A minibinder against a group II intron maturase-specific domain

The surface this binder covers is mostly helical and rich in arginine and lysine, with histidine, tyrosine and leucine side chains lying among the charges. It belongs to a group II intron maturase-specific domain-containing protein from Actinomycetes.

Target sequence: MDFLGFHHRWVRGNTPRSRHLCFLARWPSRQATQHARDRVREITDRRRLLVPVEDVVQDVNRFLRGWSGYFRYGNSARHFNKINHYALDRIARFVAKRHKRGRGYGLKVVAYQSPNRLGLINLNGTIVAPRPNRPWRPGH

Starting binder, 66 residues: MSEEELEELDEEELIEDIKFYFTKAQEIMIAYEERAKKEGGDPEIQKAVKTAFNTLDEILNVLYDD

In silico complex, binder last:
């Protein structure tokens, strides 16, 4: 169920102690994650290839900080990882196109040769108390 | 009650998962190849990793539609 930008889902406990229980988890909705991908795609578009890479990464970070600021108070780690890797791929493609090389070259530059991925934010580092910010309530 | 795990994953979610895991594998393959350049490694493994990287890259270029 999508509500206020979050997708809410009852999930079953995955330990022997909790397998008979369900709890309410929340993470960014499909629409919210698509919006993030669309914005990152726009920021890293080929029409901006003359923009310095550092400025492109800064623009991506500025957007992602804003977008994640709401969702960091949820069970968002998996979705944050996916958005982060989407952004990484987009920046890798941007670098590759600027040097007239393939995506693999760009990925090598961004993910391996650059000690901090050219400064790209790590969204999982922004998650607030991934353990319960809220008391878990079976049966609510 | 809870939505069941028997719900089928839709195509978009499956494609996003493929993008994520294949890119992650490529990052590891890059790290392996760079270490093998510096410290040496089994030539058969190095060749297999390079081939796998290129195959994954081909797939990802199709899936990352721009």

The binder has three helices, and the second makes most of the contacts, running from the target's Arg37 past His85 to Tyr112. All structures and effects on binding here are computational calls from a prediction model, with nothing measured. Each trial mutates the parent sequence, meaning the best binder so far, and is compared with it.

The first trial is E3D+E5R+K37L, and the verdict is neutral for predicted binding. Binder position 3 has no steady contact either way. Arg5 gives up the salt bridge that Glu5 made to the target's Arg9 and lies near target Arg78, a like charge, but binder Glu8 takes over the bridge. Leu37 removes a positive charge from beside target Lys108. These effects may cancel, and the parent stays.

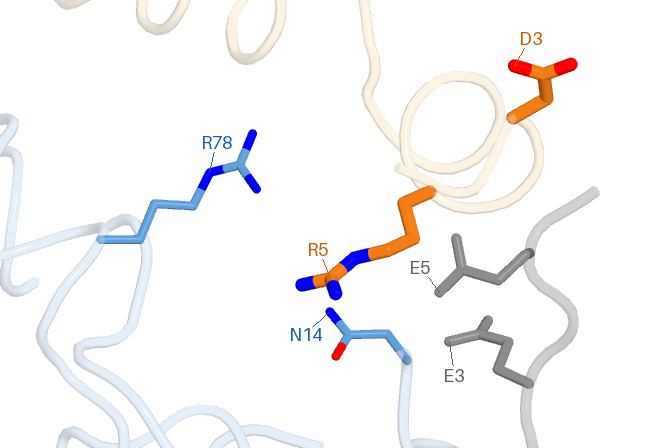
E5R and E3D near target Asn14 and Arg78, with the old binder laid onto the new pose, old side chains gray, new ones orange and target residues blue. Each close-up shows one of several predicted models, with close polar atoms joined by dashes; some don't hold up in repeat predictions, and the text doesn't count them.

On a first look, K19H+L56I seems to help predicted binding. In the binder's second helix, Lys19 had no steady partner, whereas His19 lies against the target's Asp89 and hydrogen bonds to it. Binder Glu16 also gains salt bridges to target Arg37 and Lys82. Position 56 stays out of the interface, so the histidine is the likelier cause, though it is not tested alone. Both mutations enter the parent sequence.

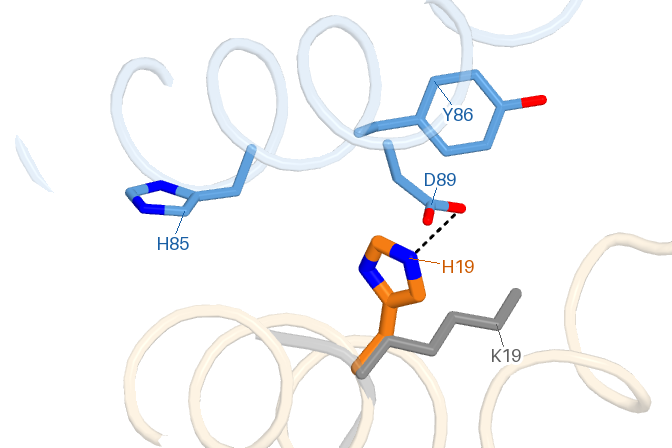
K19H with target His85, Tyr86 and Asp89.

As for L60F+D65Q+D66F, it is expected to hurt binding. The model cannot place this variant with confidence, so only the old contacts guide us. Binder Leu60 rested against target Arg103, Asp65 grazed target Arg93, and the terminal Asp66 paired with target Arg90 and Lys97. Trading acids for neutral side chains and adding bulk may suit this basic patch poorly. The mutations are dropped.

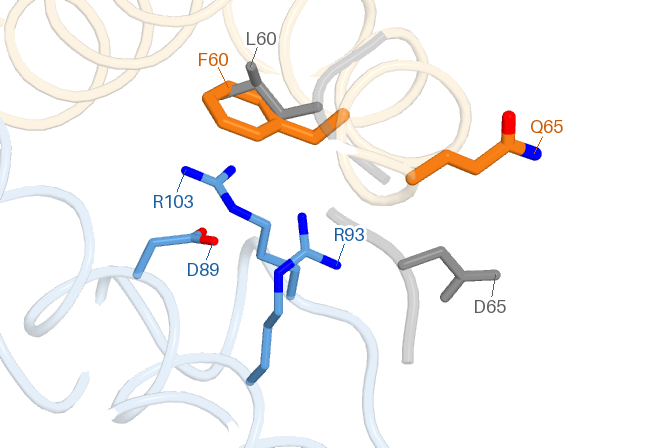
L60F and D65Q with target Asp89, Arg93 and Arg103.

The verdict on T23V+K24Q+D57S is a large predicted gain. Binder Thr23 only brushed the target, while Val23, similar in shape but nonpolar, settles against target His85 and Asp89. Gln24 removes a positive charge near target Arg117 and also meets His85. In the third helix, Ser57 replaces a salt bridge to target Arg103 with a hydrogen bond. Closer packing and less repulsion plausibly contribute, and all three mutations are carried forward.

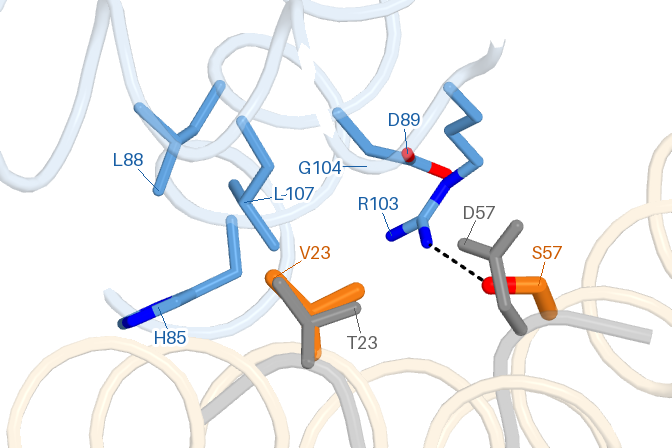
T23V and D57S with target His85, Asp89, Arg103 and Leu107.

At first pass, D17E+E34N+D65P seems to weaken modelled binding. The longer Glu17 reaches target Arg78 as well as Lys82, and Pro65 keeps the backbone hydrogen bond to target Arg41. Asn34, however, loses the glutamate's salt bridge to target Lys108 and its packing there and on Tyr112, which neighbouring binder Ala31 also leaves. That end of the helix looks like the weak point, and the parent is kept.

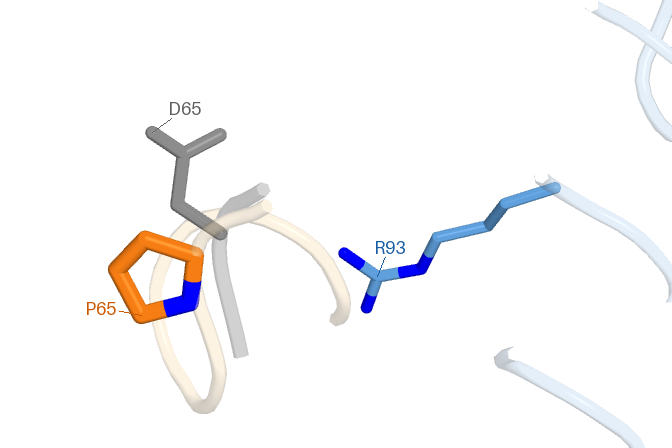
D65P beside target Arg93.

For E34N+L60V, the prediction is that binding suffers. Val60 keeps the backbone hydrogen bond to target Arg93 and adds contact with Arg103. Asn34 still touches target Tyr112 but again loses Lys108, while binder Glu27 and Ala31 slip off target Ala111 and Tyr112. Suspicion falls on E34N, which this trial shares with the previous one. Neither mutation is adopted here.

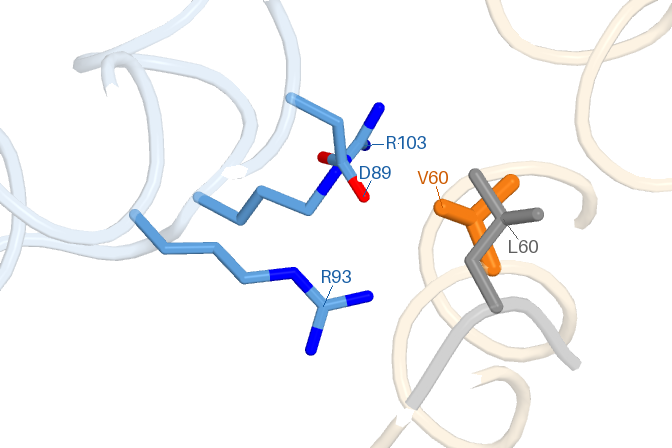
L60V with target Asp89, Arg93 and Arg103.

The call on E4W+Q24Y+D66H is a large predicted loss. Trp4 finds new hydrophobic contacts with the target's Val11 and Phe23. But Tyr24 only skims target His85, His66 forfeits the salt bridges to target Arg90 and Lys97, and binder Ser57 lets go of target Arg103. A new patch at the edge apparently cannot pay for these losses, so the parent stands.

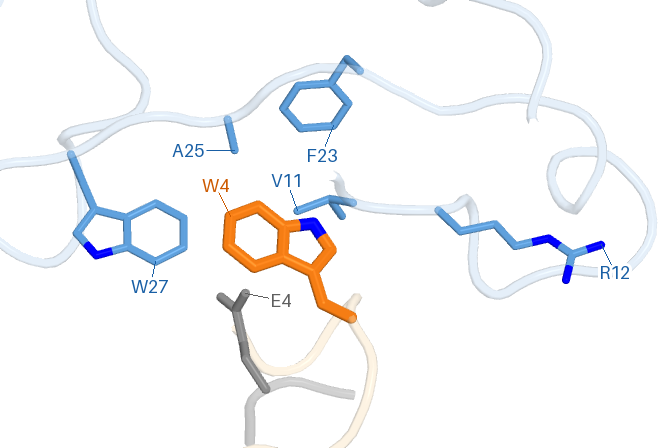
E4W near target Val11, Phe23 and Trp27, with the old binder laid onto the new pose.

On inspection, E16Y+F20D+E34W seems to hurt predicted binding badly. No reliable placement emerges. The mutations remove binder Glu16's salt bridges to target Arg37 and Lys82, Glu34's bridge to target Lys108, and the Phe20 ring that covered target Asn81, Lys82 and His85. With anchors removed all along the helix, no single mutation can be blamed, and none is kept.

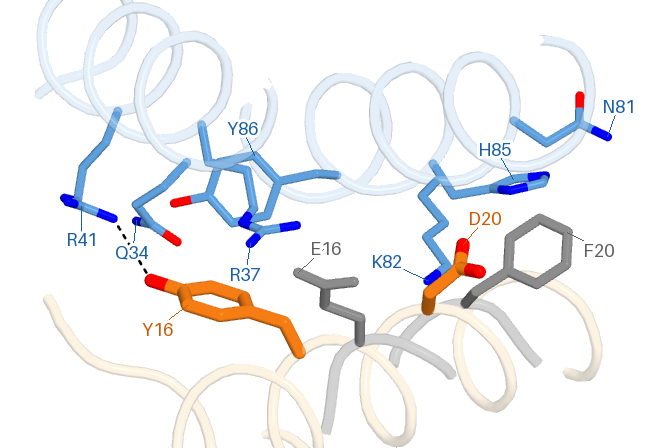
E16Y and F20D with target Arg37, Asn81, Lys82 and His85.

As for D17E+L60V+D65P, it is expected to help binding. Glu17 keeps the salt bridge to target Lys82 and now packs against it too. Val60 trades a backbone hydrogen bond to target Arg93 for contact with Arg103, and Pro65 holds the backbone bond to target Arg41. Each appeared earlier in a losing combination with E34N, which strengthens the inference that E34N was the liability there. This becomes the parent sequence.

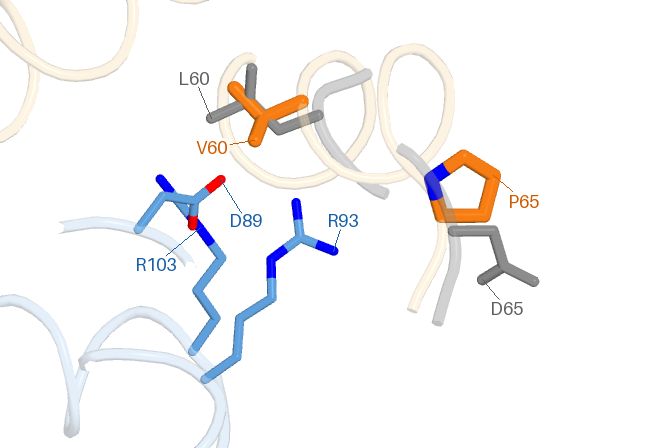
D65P and L60V with target Asp89, Arg93 and Arg103.

The verdict on H19Y+S57D+V60L is a large predicted loss. Tyr19 reproduces the histidine's contacts with target Tyr86 and Asp89, and Asp57 restores the salt bridge to target Arg103. Leu60 makes only glancing contact there, and binder Glu12 loses target Arg30 and Arg37. The contacts do not account well for so large a drop, though two of the mutations undo parts of earlier gains. The parent stays.

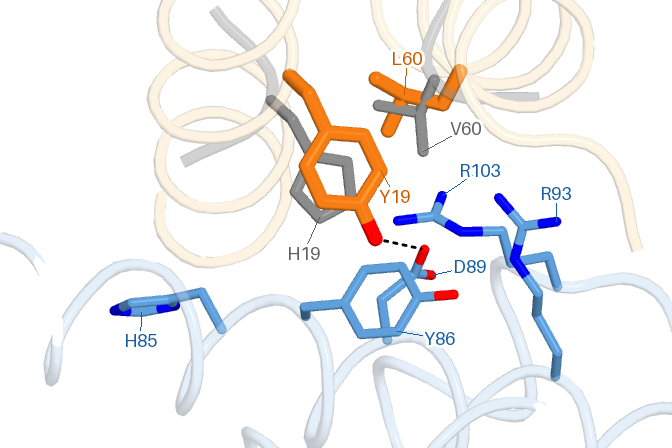
H19Y and V60L with target Tyr86, Asp89, Arg93 and Arg103.

At first pass, E12W+E16Q+F20Y seems neutral for modelled binding. Trp12 loses the salt bridge to target Arg37 but lies against Arg30 and Thr33. Gln16 gives up its salt bridges yet still packs against target Arg37 and Lys82, hydrogen bonding to the former. Tyr20 covers the same target residues as the phenylalanine. Packing and hydrogen bonding can apparently stand in for charge here, but the parent is retained.

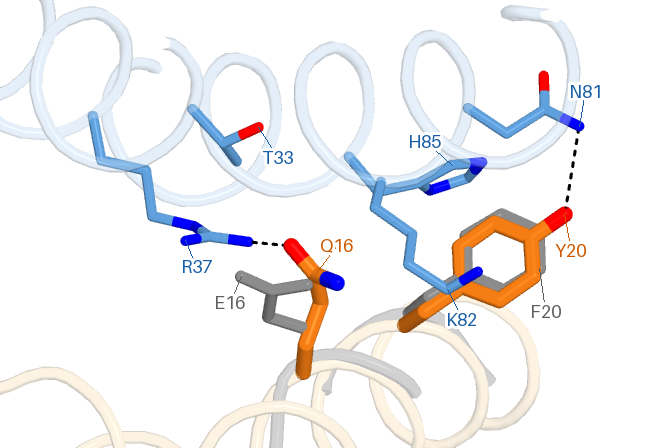
E16Q and F20Y with target Arg37, Asn81, Lys82 and His85.

For Y21E+A31V+E34N, the prediction is that binding hardly changes. Binder position 21 has no steady partner before or after, and Val31 touches target Tyr112 as alanine did. This time Asn34 hydrogen bonds to target Lys108 and stays against Tyr112. The salt bridge thus seems dispensable when both target residues remain engaged, perhaps with help from the larger valine. The parent is unchanged.

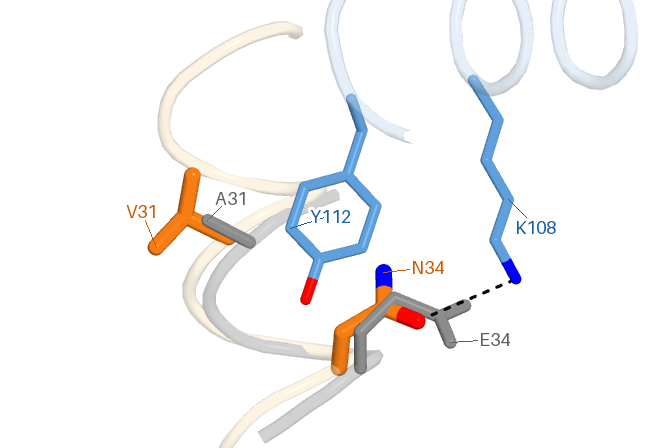
E34N and A31V with target Lys108 and Tyr112.

The call on E16H+H19S+Y64F is a large predicted loss. His16 touches target Arg37 but has no salt bridges and no hold on Lys82. Ser19, probably too short, loses target Tyr86 and Asp89. Phe64, in the binder's tail, keeps its backbone bond to target Arg93 but leaves Arg37 and Tyr86. All three thin out the same region of the interface, and they are discarded.

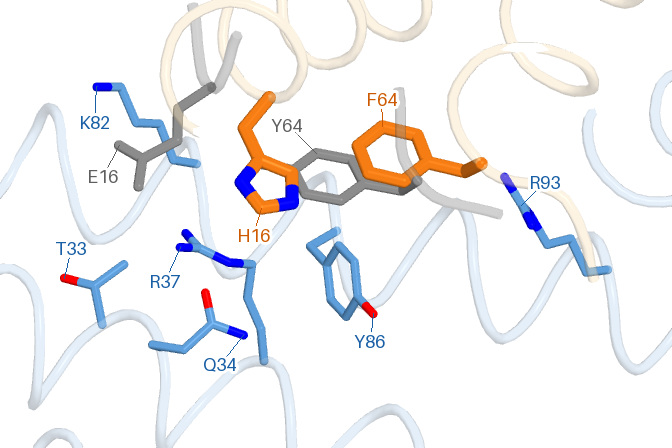
E16H and Y64F with target Arg37, Lys82, Tyr86 and Arg93.

On inspection, H19R+V23I+V60L seems to weaken predicted binding sharply. Arg19 loses target Tyr86 and Asp89 and puts a positive charge near target Arg37, while binder Glu12 and Glu16 both lose salt bridges. Ile23 keeps target Asp89 but not His85, and Leu60 still meets target Arg103. Repulsion and a poorer central fit are reasonable suspects. The parent stands.

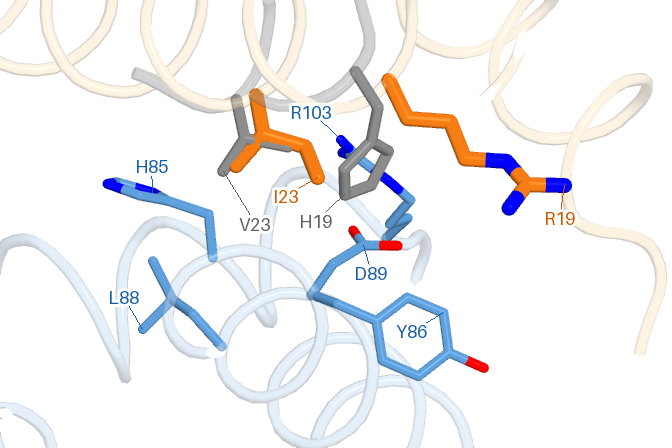
V23I and H19R with target His85, Tyr86 and Asp89.

As for D10L+Q26R, it is expected to hurt binding greatly. The model finds no convincing arrangement of the complex. Binder Asp10, in the loop before the second helix, paired with target Arg30, and Gln26 hydrogen bonded to target Arg103 while lying against Leu107. An arginine facing Arg103 would probably be repelled, though the lost salt bridge may matter too. Both are dropped.

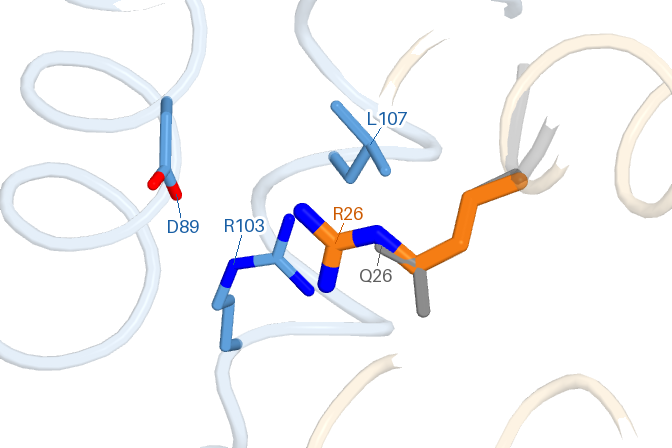
Q26R near target Asp89, Arg103 and Leu107, with the variant laid onto the earlier design's pose.

The verdict on E13R+E27D+D66G is a large predicted loss. Arg13 brings a like charge against target Arg30. The shorter Asp27 keeps the salt bridge to target Arg117 but loses the hydrogen bond to His85 and the packing on Leu88 and Ala111. Gly66 offers only backbone hydrogen bonds where aspartate paired with target Arg90, Arg93 and Lys97. Any of these could be costly, and none is kept.

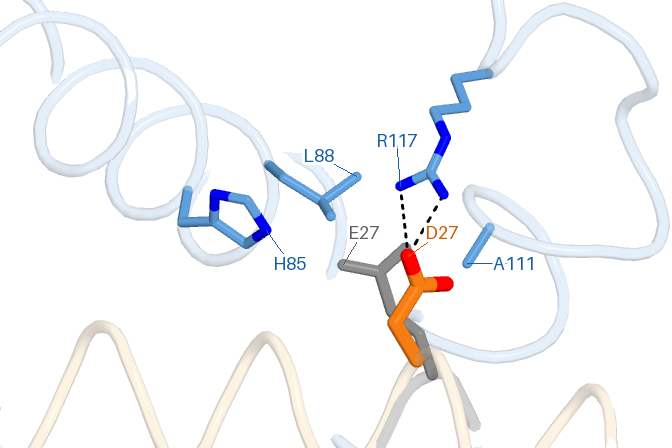
E27D with target His85, Leu88, Ala111 and Arg117.

At first pass, E12Q+F20L+I30W seems to hurt modelled binding. Gln12 loses the salt bridge to target Arg37 and, unlike the earlier tryptophan, scarcely reaches Arg30. Leu20 keeps the phenylalanine's partners with a smaller side chain. Trp30 touches target Lys108 and Tyr112 but loses Leu107, suggesting that isoleucine fits this spot better. The parent stays.

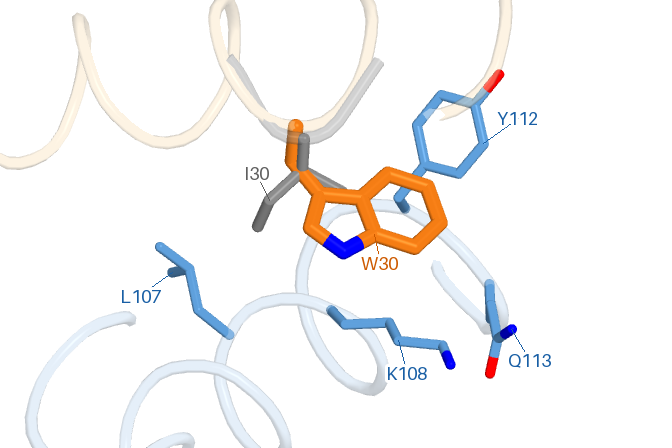
I30W with target Leu107, Lys108 and Tyr112.

The best design overall comes from the ninth trial and carries D17E+K19H+T23V+K24Q+L56I+D57S+L60V+D65P. It is predicted to bind far better than the start, with a confidently modelled interface.

Final binder: MSEEELEELDEEELIEEIHFYFVQAQEIMIAYEERAKKEGGDPEIQKAVKTAFNTISEIVNVLYPD

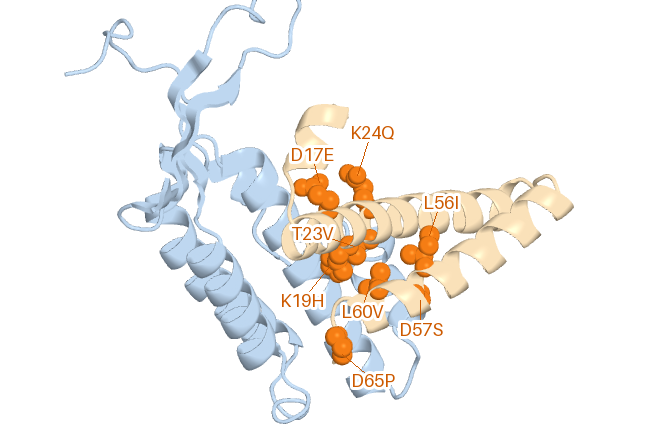
The whole final complex, with the target pale blue, the binder pale orange and side chains that differ from the start as orange spheres.

The predictions favor a binder whose second helix fits closely at the centre and offers acids to the surrounding positive charges, although every mutation was judged in combination. At the centre they favor histidine at binder position 19 against target Tyr86 and Asp89, an aromatic ring at 20 and valine at 23 around target His85, and isoleucine at 30 against target Leu107 and Tyr112. Binder Glu27 supplies both charge and reach, spanning target His85 to Arg117. Binder Gln26, Ser57 and Val60 suit target Arg103, and Tyr64 covers target Arg37 and Tyr86.

Acids are favored at binder positions 10, 17 and 66, facing target Arg30, Lys82 and the patch around Arg90. Glutamates at 12, 16 and 34 also serve well, but neutral replacements seem tolerable when they preserve packing or hydrogen bonds. The predictions argue against arginine at binder positions 13, 19 and 26, against shortening the side chains at 19 and 27, against added bulk at 23, 30 and 60, and against removing the terminal aspartate.